Tuning a minibinder against a TIGR00725 family protein

The target is a TIGR00725 family protein, or possibly one domain of it.

Target sequence: MQVAVVGAGEYEETRCNLAREVGRKIAEHGHVLITGGLGGVMEAASEGAREAGGVTVGILPGEKETANRYVSVSIGTGMGHGRNAVIVRSADAVIALPGLYGTLSEIALALKMDKKVIDLGDWNVDGMLKAESPEEAILLAEGKAEARKE

Starting binder: NDDDDAAMDEGDPEMEGLSPEARREVRRAKHFMPAVSIMYEIGQDAAANAGTEEGEKQAKLLASLMAQLMKPMAAQ

Here is the predicted structure of the unmutated complex.
């Protein structure tokens, strides 16, 4: 599967540790990670997936060279904020970690597109699937766990 | 995503002379309008599908997203 991870671009230890573990589990389950390719959650998830030998795709708002060092395939879009639509459209499932308005916009767009959106960020947006751990989030993405709809 | 990378600030006239905190606030504001724009589109879809199950789903989604948008930023 192609699994997108979305969240805050600013580093914070707790959410970045969570993101790293999610990225690791995505790779361990044989899935491709998709992120925005920048910092914070995006970088930590890419790091975790690379540590597990996974493929990491970064979809950048500007040039491909701005990707974090853990991105294995960098896509320069030059689209600015419009890049978030490419992330969501390319995903088979979206895992949302804590973030702000940029992450909320990706959640909104994904749910509008009727995508599977897993909540690991206490978002509680109607239509998301609540996960209590990284492993549960991947199982929900795969359709292998009982959904707790929000 | 919330693109908070300081490298994104280089050459941006809105960031010139701003403290790190002020730059973070400007970046946050730049993401607010895209979120509102998508919510507006969902509202249009809900109105177009009024009286149907899809329209009700879209209206519930919109209300839930509005609730998240209205939360104080300090609480996130």
């Amino acid at each position: 599967m192609q699994v997108a991870v979305v969240g805050a671009g600013e580093y914070e230890e707790t959410r970045c540790n969570l993101a790293r573990e999610v990225g690791r589990k995505i790779a361990e389950h044989g899935h491709v990670l998709i992120t925005g390719g920048l910092g914070g959650v995006m970088e930590a998830a890419s790091e975790g997936a690379r540590e597990a030998g996974g493929v990491t795709v970064g979809i950048l708002p500007g040039e491909k060279e701005t990707a974090n060092r853990y991105v294995s395939v960098s896509i320069g879009t030059g689209m600015g904020h419009g890049r978030n639509a490419v992330i969501v459209r390319s995903a088979d499932a979206v895992i949302a970690l804590p973030g702000l308005y940029g992450t909320l916009s990706e959640i909104a767009l994904a749910l509008k597109m009727d995508k599977k959106v897993i909540d690991l960020g206490d978002w509680n947006v109607d239509g998301m699937l609540k996960a209590e751990s990284p492993e549960e989030a991947i199982l929900l993405a795969e359709g292998k766990a009982e959904a707790r709809k929000e | 995503n919330d693109d908070d990378d300081a490298a994104m600030d280089e050459g941006d006239p809105e960031m010139e002379g701003l403290s790190p905190e002020a730059r973070r606030e400007v970046r946050r504001a730049k993401h607010f309008m895209p979120a509102v724009s998508i919510m507006y589109e969902i509202g249009q879809d809900a109105a177009a599908n009024a009286g149907t199950e899809e329209g009700e789903k879209q209206a519930k989604l919109l209300a839930s997203l509005m609730a998240q948008l209205m939360k104080p930023m300090a609480a996130q």

All structures and binding effects described here are computed predictions, not laboratory measurements.

Q: Asp2, in the binder's N-terminal loop, hydrogen bonds to the target's Gly7, Gly9 and the stretch from Leu100 to Thr103. What does the replacement D2N do?

A: It is predicted to be neutral, so the starting design remains the running best. Asn2 gives up that network and only grazes the target's Met42, which suggests the loop contributes less than its bonds imply.

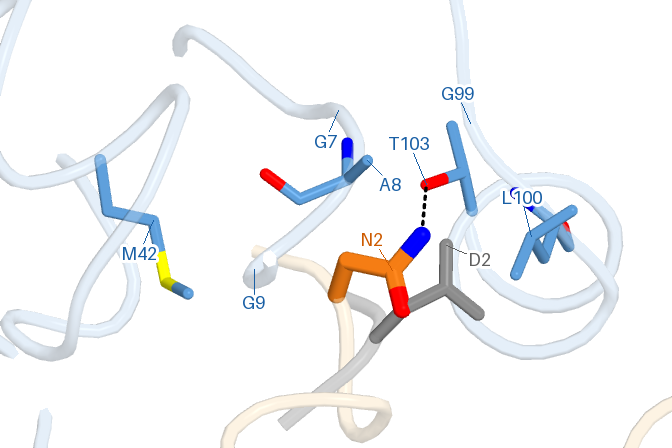
D2N near the target's Gly7, Gly9, Met42 and Thr103, with the old side chain gray, the new one orange and target residues blue. In every panel, a dashed line is a polar contact in that particular model; some don't hold up in repeat predictions, and the text doesn't count them.

Q: Ser64, on the binder's second helix, hydrogen bonds to the backbone of the target's Asn124 and Asp126 and rests against Val125. How does S64K fare?

A: Predicted binding is much weaker, and the replacement is dropped. Lys64 still touches Val125 and Asp126, but the hydrogen bonds are gone. A small hydroxyl can probably tuck against this backbone in a way that a long lysine cannot, even with an acidic residue nearby.

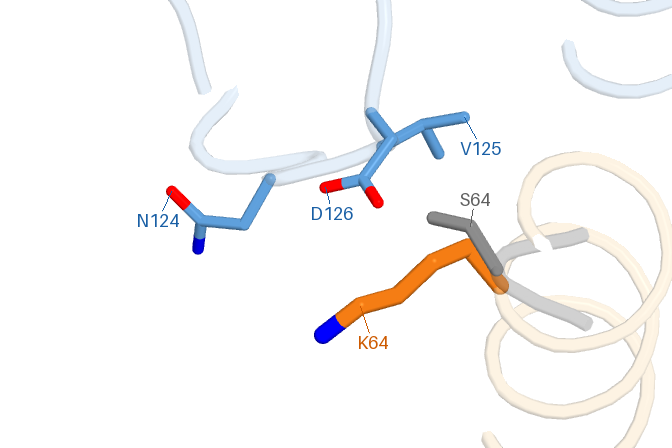
S64K beside the target's Asn124, Val125 and Asp126.

Q: One turn along, the binder's Gln68 touches the target's Leu104 and hydrogen bonds to the backbone of Trp123. What comes of Q68W?

A: The modelled interface is about as good as before, and Gln68 stays. Tryptophan lies against the target's Leu100, Tyr101, Leu104 and Trp123 but loses the hydrogen bond, so the gain and loss may cancel.

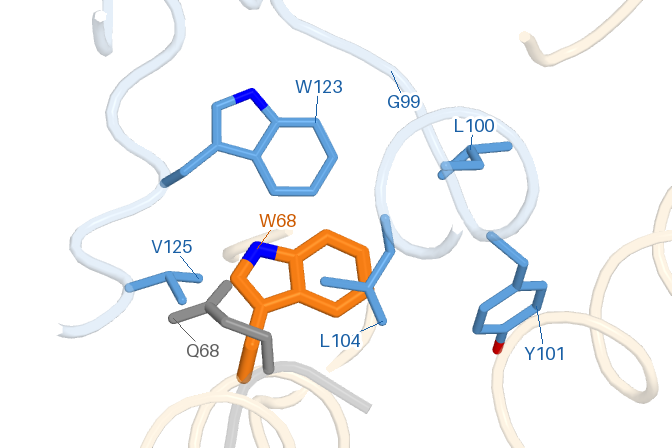
Q68W among the target's Leu100, Tyr101, Leu104 and Trp123.

Q: Arg28, on the binder's first helix, leans on the target's Leu100. Does R28Q matter?

A: By the model, the binder is about as likely to bind, and the running best stands. Glutamine also reaches Leu100, so the positive charge seems dispensable.

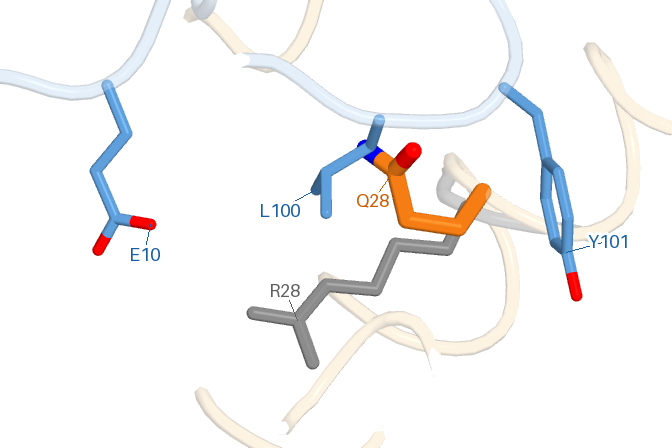
R28Q with the target's Glu10, Leu100 and Tyr101.

Q: The binder's Lys30, on the same helix, only brushes the target's His81. What about K30R?

A: The predicted effect is negligible, and lysine is retained. Arginine has the same charge and the same faint contact. Elsewhere, the binder's Ser64 loses its bond to the target's Asn124 without apparent cost.

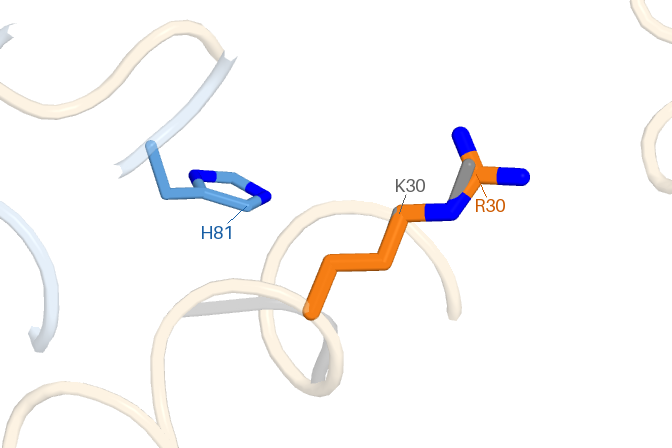
K30R next to the target's His81.

Q: This step returns to the binder's Arg28 and its contact with the target's Leu100. How does R28W do?

A: The modelled interface deteriorates, so Arg28 stays. Trp28 finds no lasting contact, and the binder's Met39 comes away from the target's Leu104. Since glutamine is tolerated, the bulky, rigid ring is a likelier cause than the lost charge.

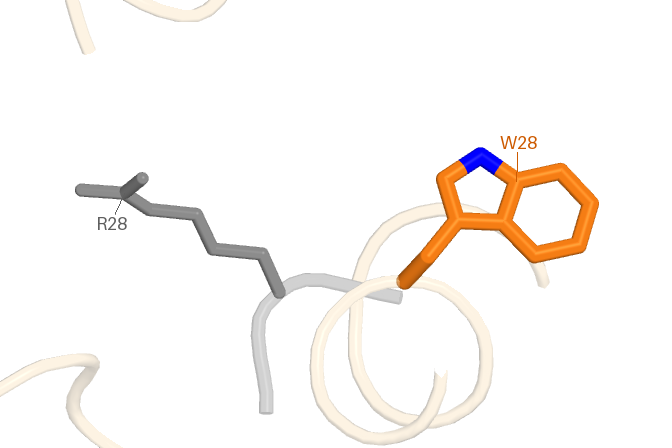
R28W, with the previous binder overlaid on the new pose.

Q: Pro34 sits within the binder's first helix, against the target's His81. What follows from P34A?

A: The predicted effect is positive, and this design becomes the running best. Ala34 only skims the target's Ser105, while the binder's Met8 picks up His81. Direct contacts explain little here. Alanine restores the backbone NH that proline lacks, which may steady the helix.

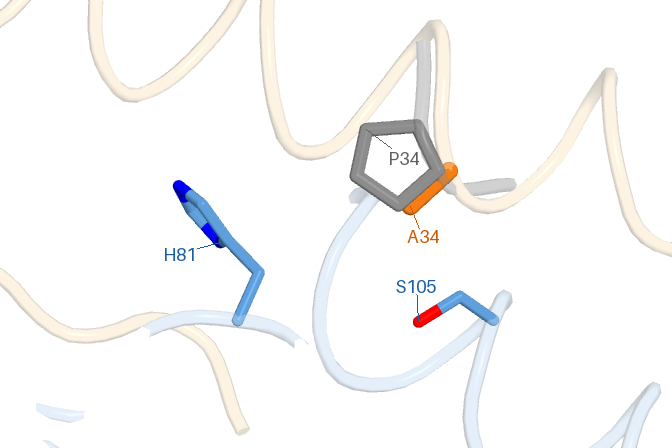
P34A with the target's His81 and Ser105.

Q: The binder's Pro72, in the second helix, has no consistent contact with the target. What happens when P72R is added to P34A?

A: Predicted binding is stronger, and the running best now carries both replacements. Arg72 lies against the target's Leu100 and Trp123, and the binder's Gln68 shifts from Leu104 toward Trp123 and Val125. The long side chain probably covers nonpolar surface that proline cannot reach, and removing a helical proline may help too.

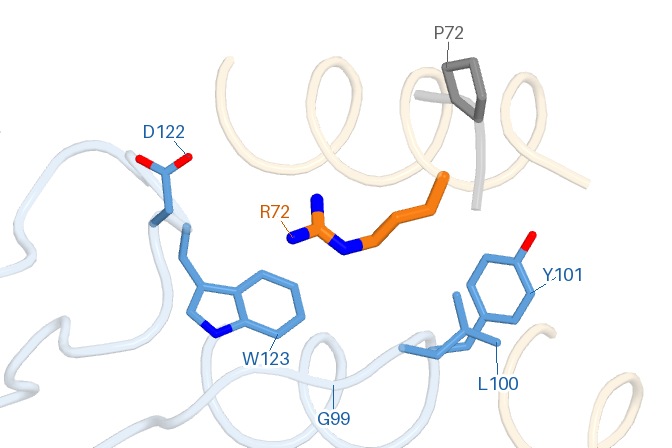
P72R near the target's Leu100, Tyr101, Asp122 and Trp123.

Q: In the binder's N-terminal loop, Asp3 touches the target's Leu38 and forms a salt bridge with Arg83. What is the effect of D3G?

A: It is neutral in the model and is not carried forward. Gly3 merely brushes the target's Gly9 and Glu10. The salt bridge appears to be worth little, perhaps because the loop is flexible.

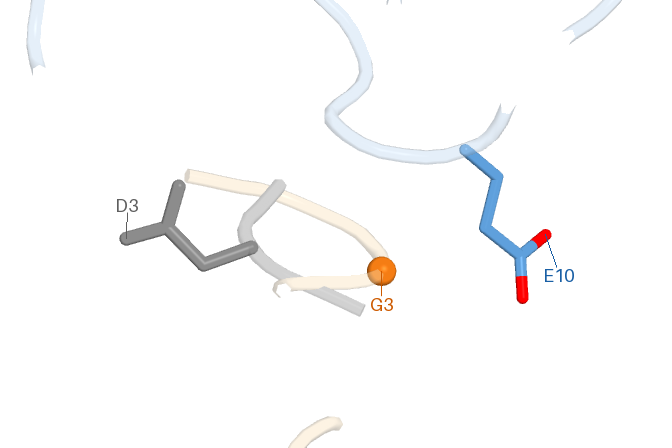
D3G and the target's Glu10, with the previous binder overlaid on the new pose.

Q: The binder's Asn1 touches the target's Val6 and Met42 and hydrogen bonds to Gly7, Gly102 and Glu106. Where does N1A lead?

A: Predicted binding hardly moves, so Asn1 remains. Alanine keeps a backbone hydrogen bond to Glu106 and touches the target's Thr103. The asparagine side chain does not seem essential.

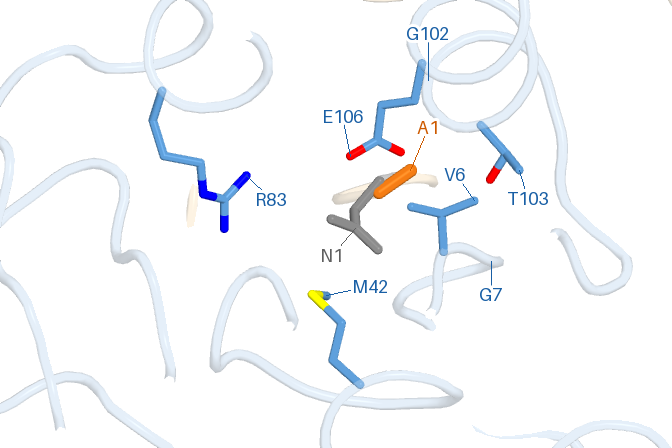
N1A among the target's Val6, Met42, Thr103 and Glu106.

Q: Asp5, in the same binder loop, rests on the target's Leu38. Does D5N make a difference?

A: The model sees no real difference, and the running best is unchanged. Asn5 sits loosely by the target's Gly9, Leu38 and Gly39. With no salt bridge to lose, the charge probably matters little.

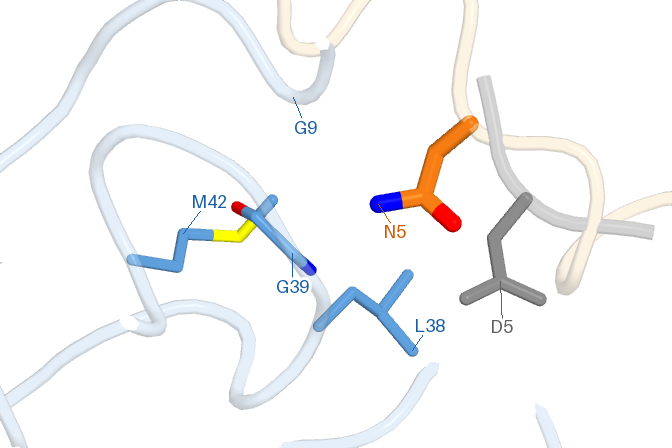
D5N by the target's Gly9, Leu38 and Gly39.

Q: Leu69, on the binder's second helix, nestles against the target's Tyr101 and Leu104. How does L69M compare?

A: The replacement is predicted to be neutral and is set aside. Methionine meets the same residues, so either hydrophobic side chain seems to suit this patch.

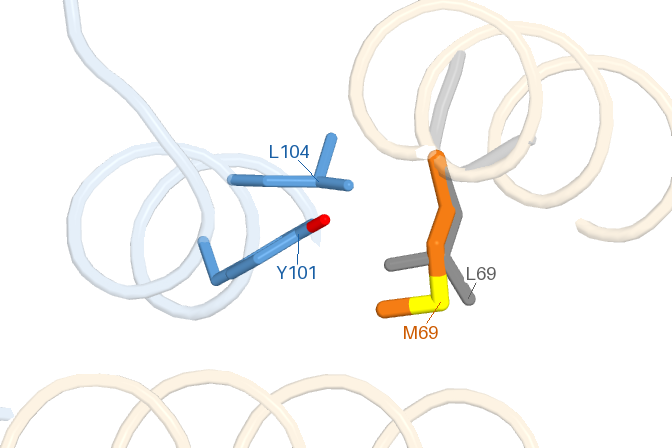
L69M against the target's Tyr101 and Leu104.

Q: Earlier in that helix, the binder's Leu61 contacts the target's Leu111. What does L61M bring?

A: The modelled interface neither improves nor deteriorates, and Leu61 is kept. Methionine preserves the nonpolar contact with Leu111, which is probably what counts. The binder's Glu41 loses its salt bridge to the target's Lys112 with no net penalty.

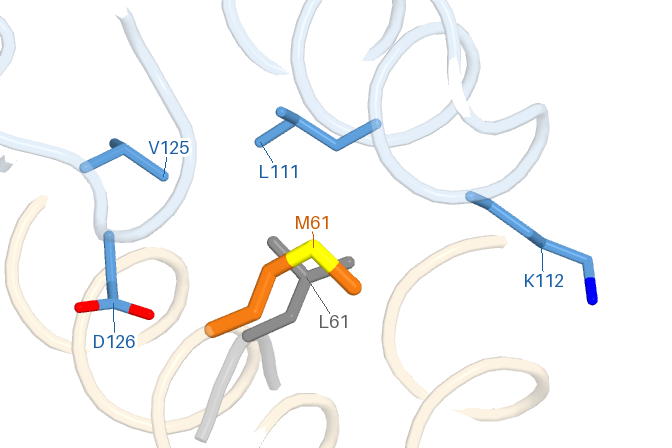
L61M with the target's Leu111, Lys112 and Val125.

Q: Ile38, on the binder's first helix, fits against the target's Ser105, Ala108 and Leu109. What results from I38N?

A: The design is no more or less likely to bind, by the model, so isoleucine stays. Asn38 hydrogen bonds to the backbone of Ser105, and the binder's Ile42 now reaches Ala108. Together these may offset the lost packing.

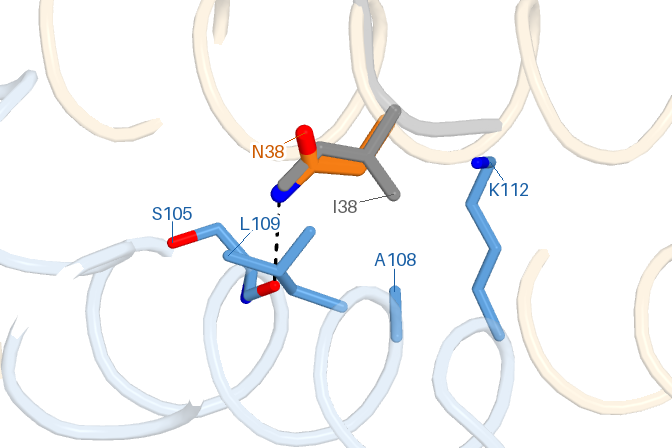
I38N facing the target's Ser105, Ala108 and Leu109.

Q: The binder's Met8, in the N-terminal loop, lies on the target's Pro61 and His81. How does M8E turn out?

A: Predicted binding is about the same, and the running best holds. Glu8 makes only glancing contact with the target's Leu38 and His81, while the binder's Asp5 gains a hydrogen bond to the target's Gly39. The loop seems able to rearrange at little cost.

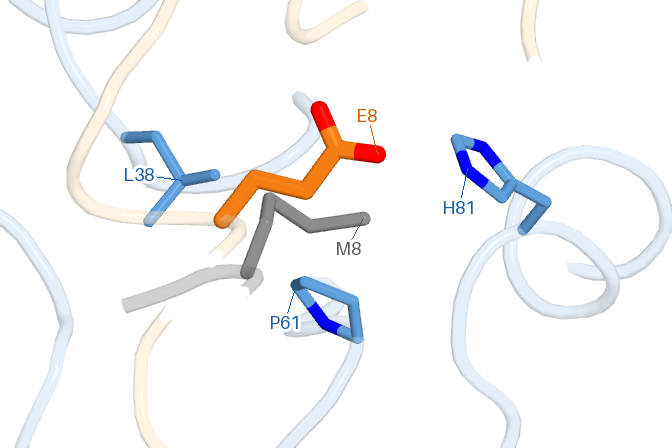
M8E near the target's Leu38, Pro61 and His81.

Q: The binder's Arg72 rests on the target's Leu100 and Trp123. What does R72K do?

A: The predicted effect is neutral, and arginine is kept. Lysine holds those contacts, adds the target's Tyr101 and hydrogen bonds to the backbone of Gly99. Either long, basic side chain appears to serve.

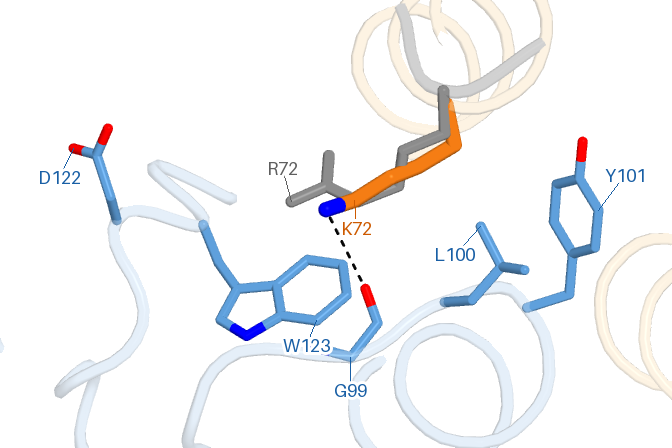
R72K among the target's Gly99, Leu100, Tyr101 and Trp123.

The best design overall is P34A/P72R. By the model, it is far more likely to bind than the starting design, and its interface is predicted with confidence.

Final binder: NDDDDAAMDEGDPEMEGLSPEARREVRRAKHFMAAVSIMYEIGQDAAANAGTEEGEKQAKLLASLMAQLMKRMAAQ

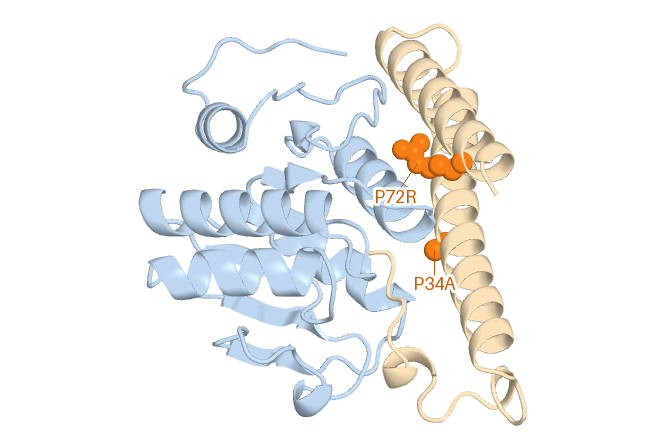
The final complex, with the target pale blue, the binder pale orange and the side chains changed from the start shown as orange spheres.

For this target, the predictions favor two binder helices with mostly nonpolar faces covering the target's surface from Leu100 to Lys112 and from Trp123 to Asp126. Binder position 64 is the most sensitive one tested: it favors serine, which hydrogen bonds to the target's backbone around Asp126. Position 72 favors arginine or lysine reaching the target's Leu100 and Trp123, and position 34 favors alanine over proline.

Leucine or methionine suits binder position 61, against the target's Leu111, and position 69, against Tyr101 and Leu104. Positions 38 and 68 accept either packing or a hydrogen bond, and position 28 accepts arginine or glutamine. The final model also pairs the binder's Glu41 and Asp45 with the target's Lys112, and the binder's Lys57 with the target's Asp114, though no step replaces these residues.

The predictions argue against lysine at binder position 64, tryptophan at 28, and proline at 34 or 72. The N-terminal loop looks well connected, yet none of the single replacements tried there appreciably changes predicted binding, so the helices appear to be the better place to work.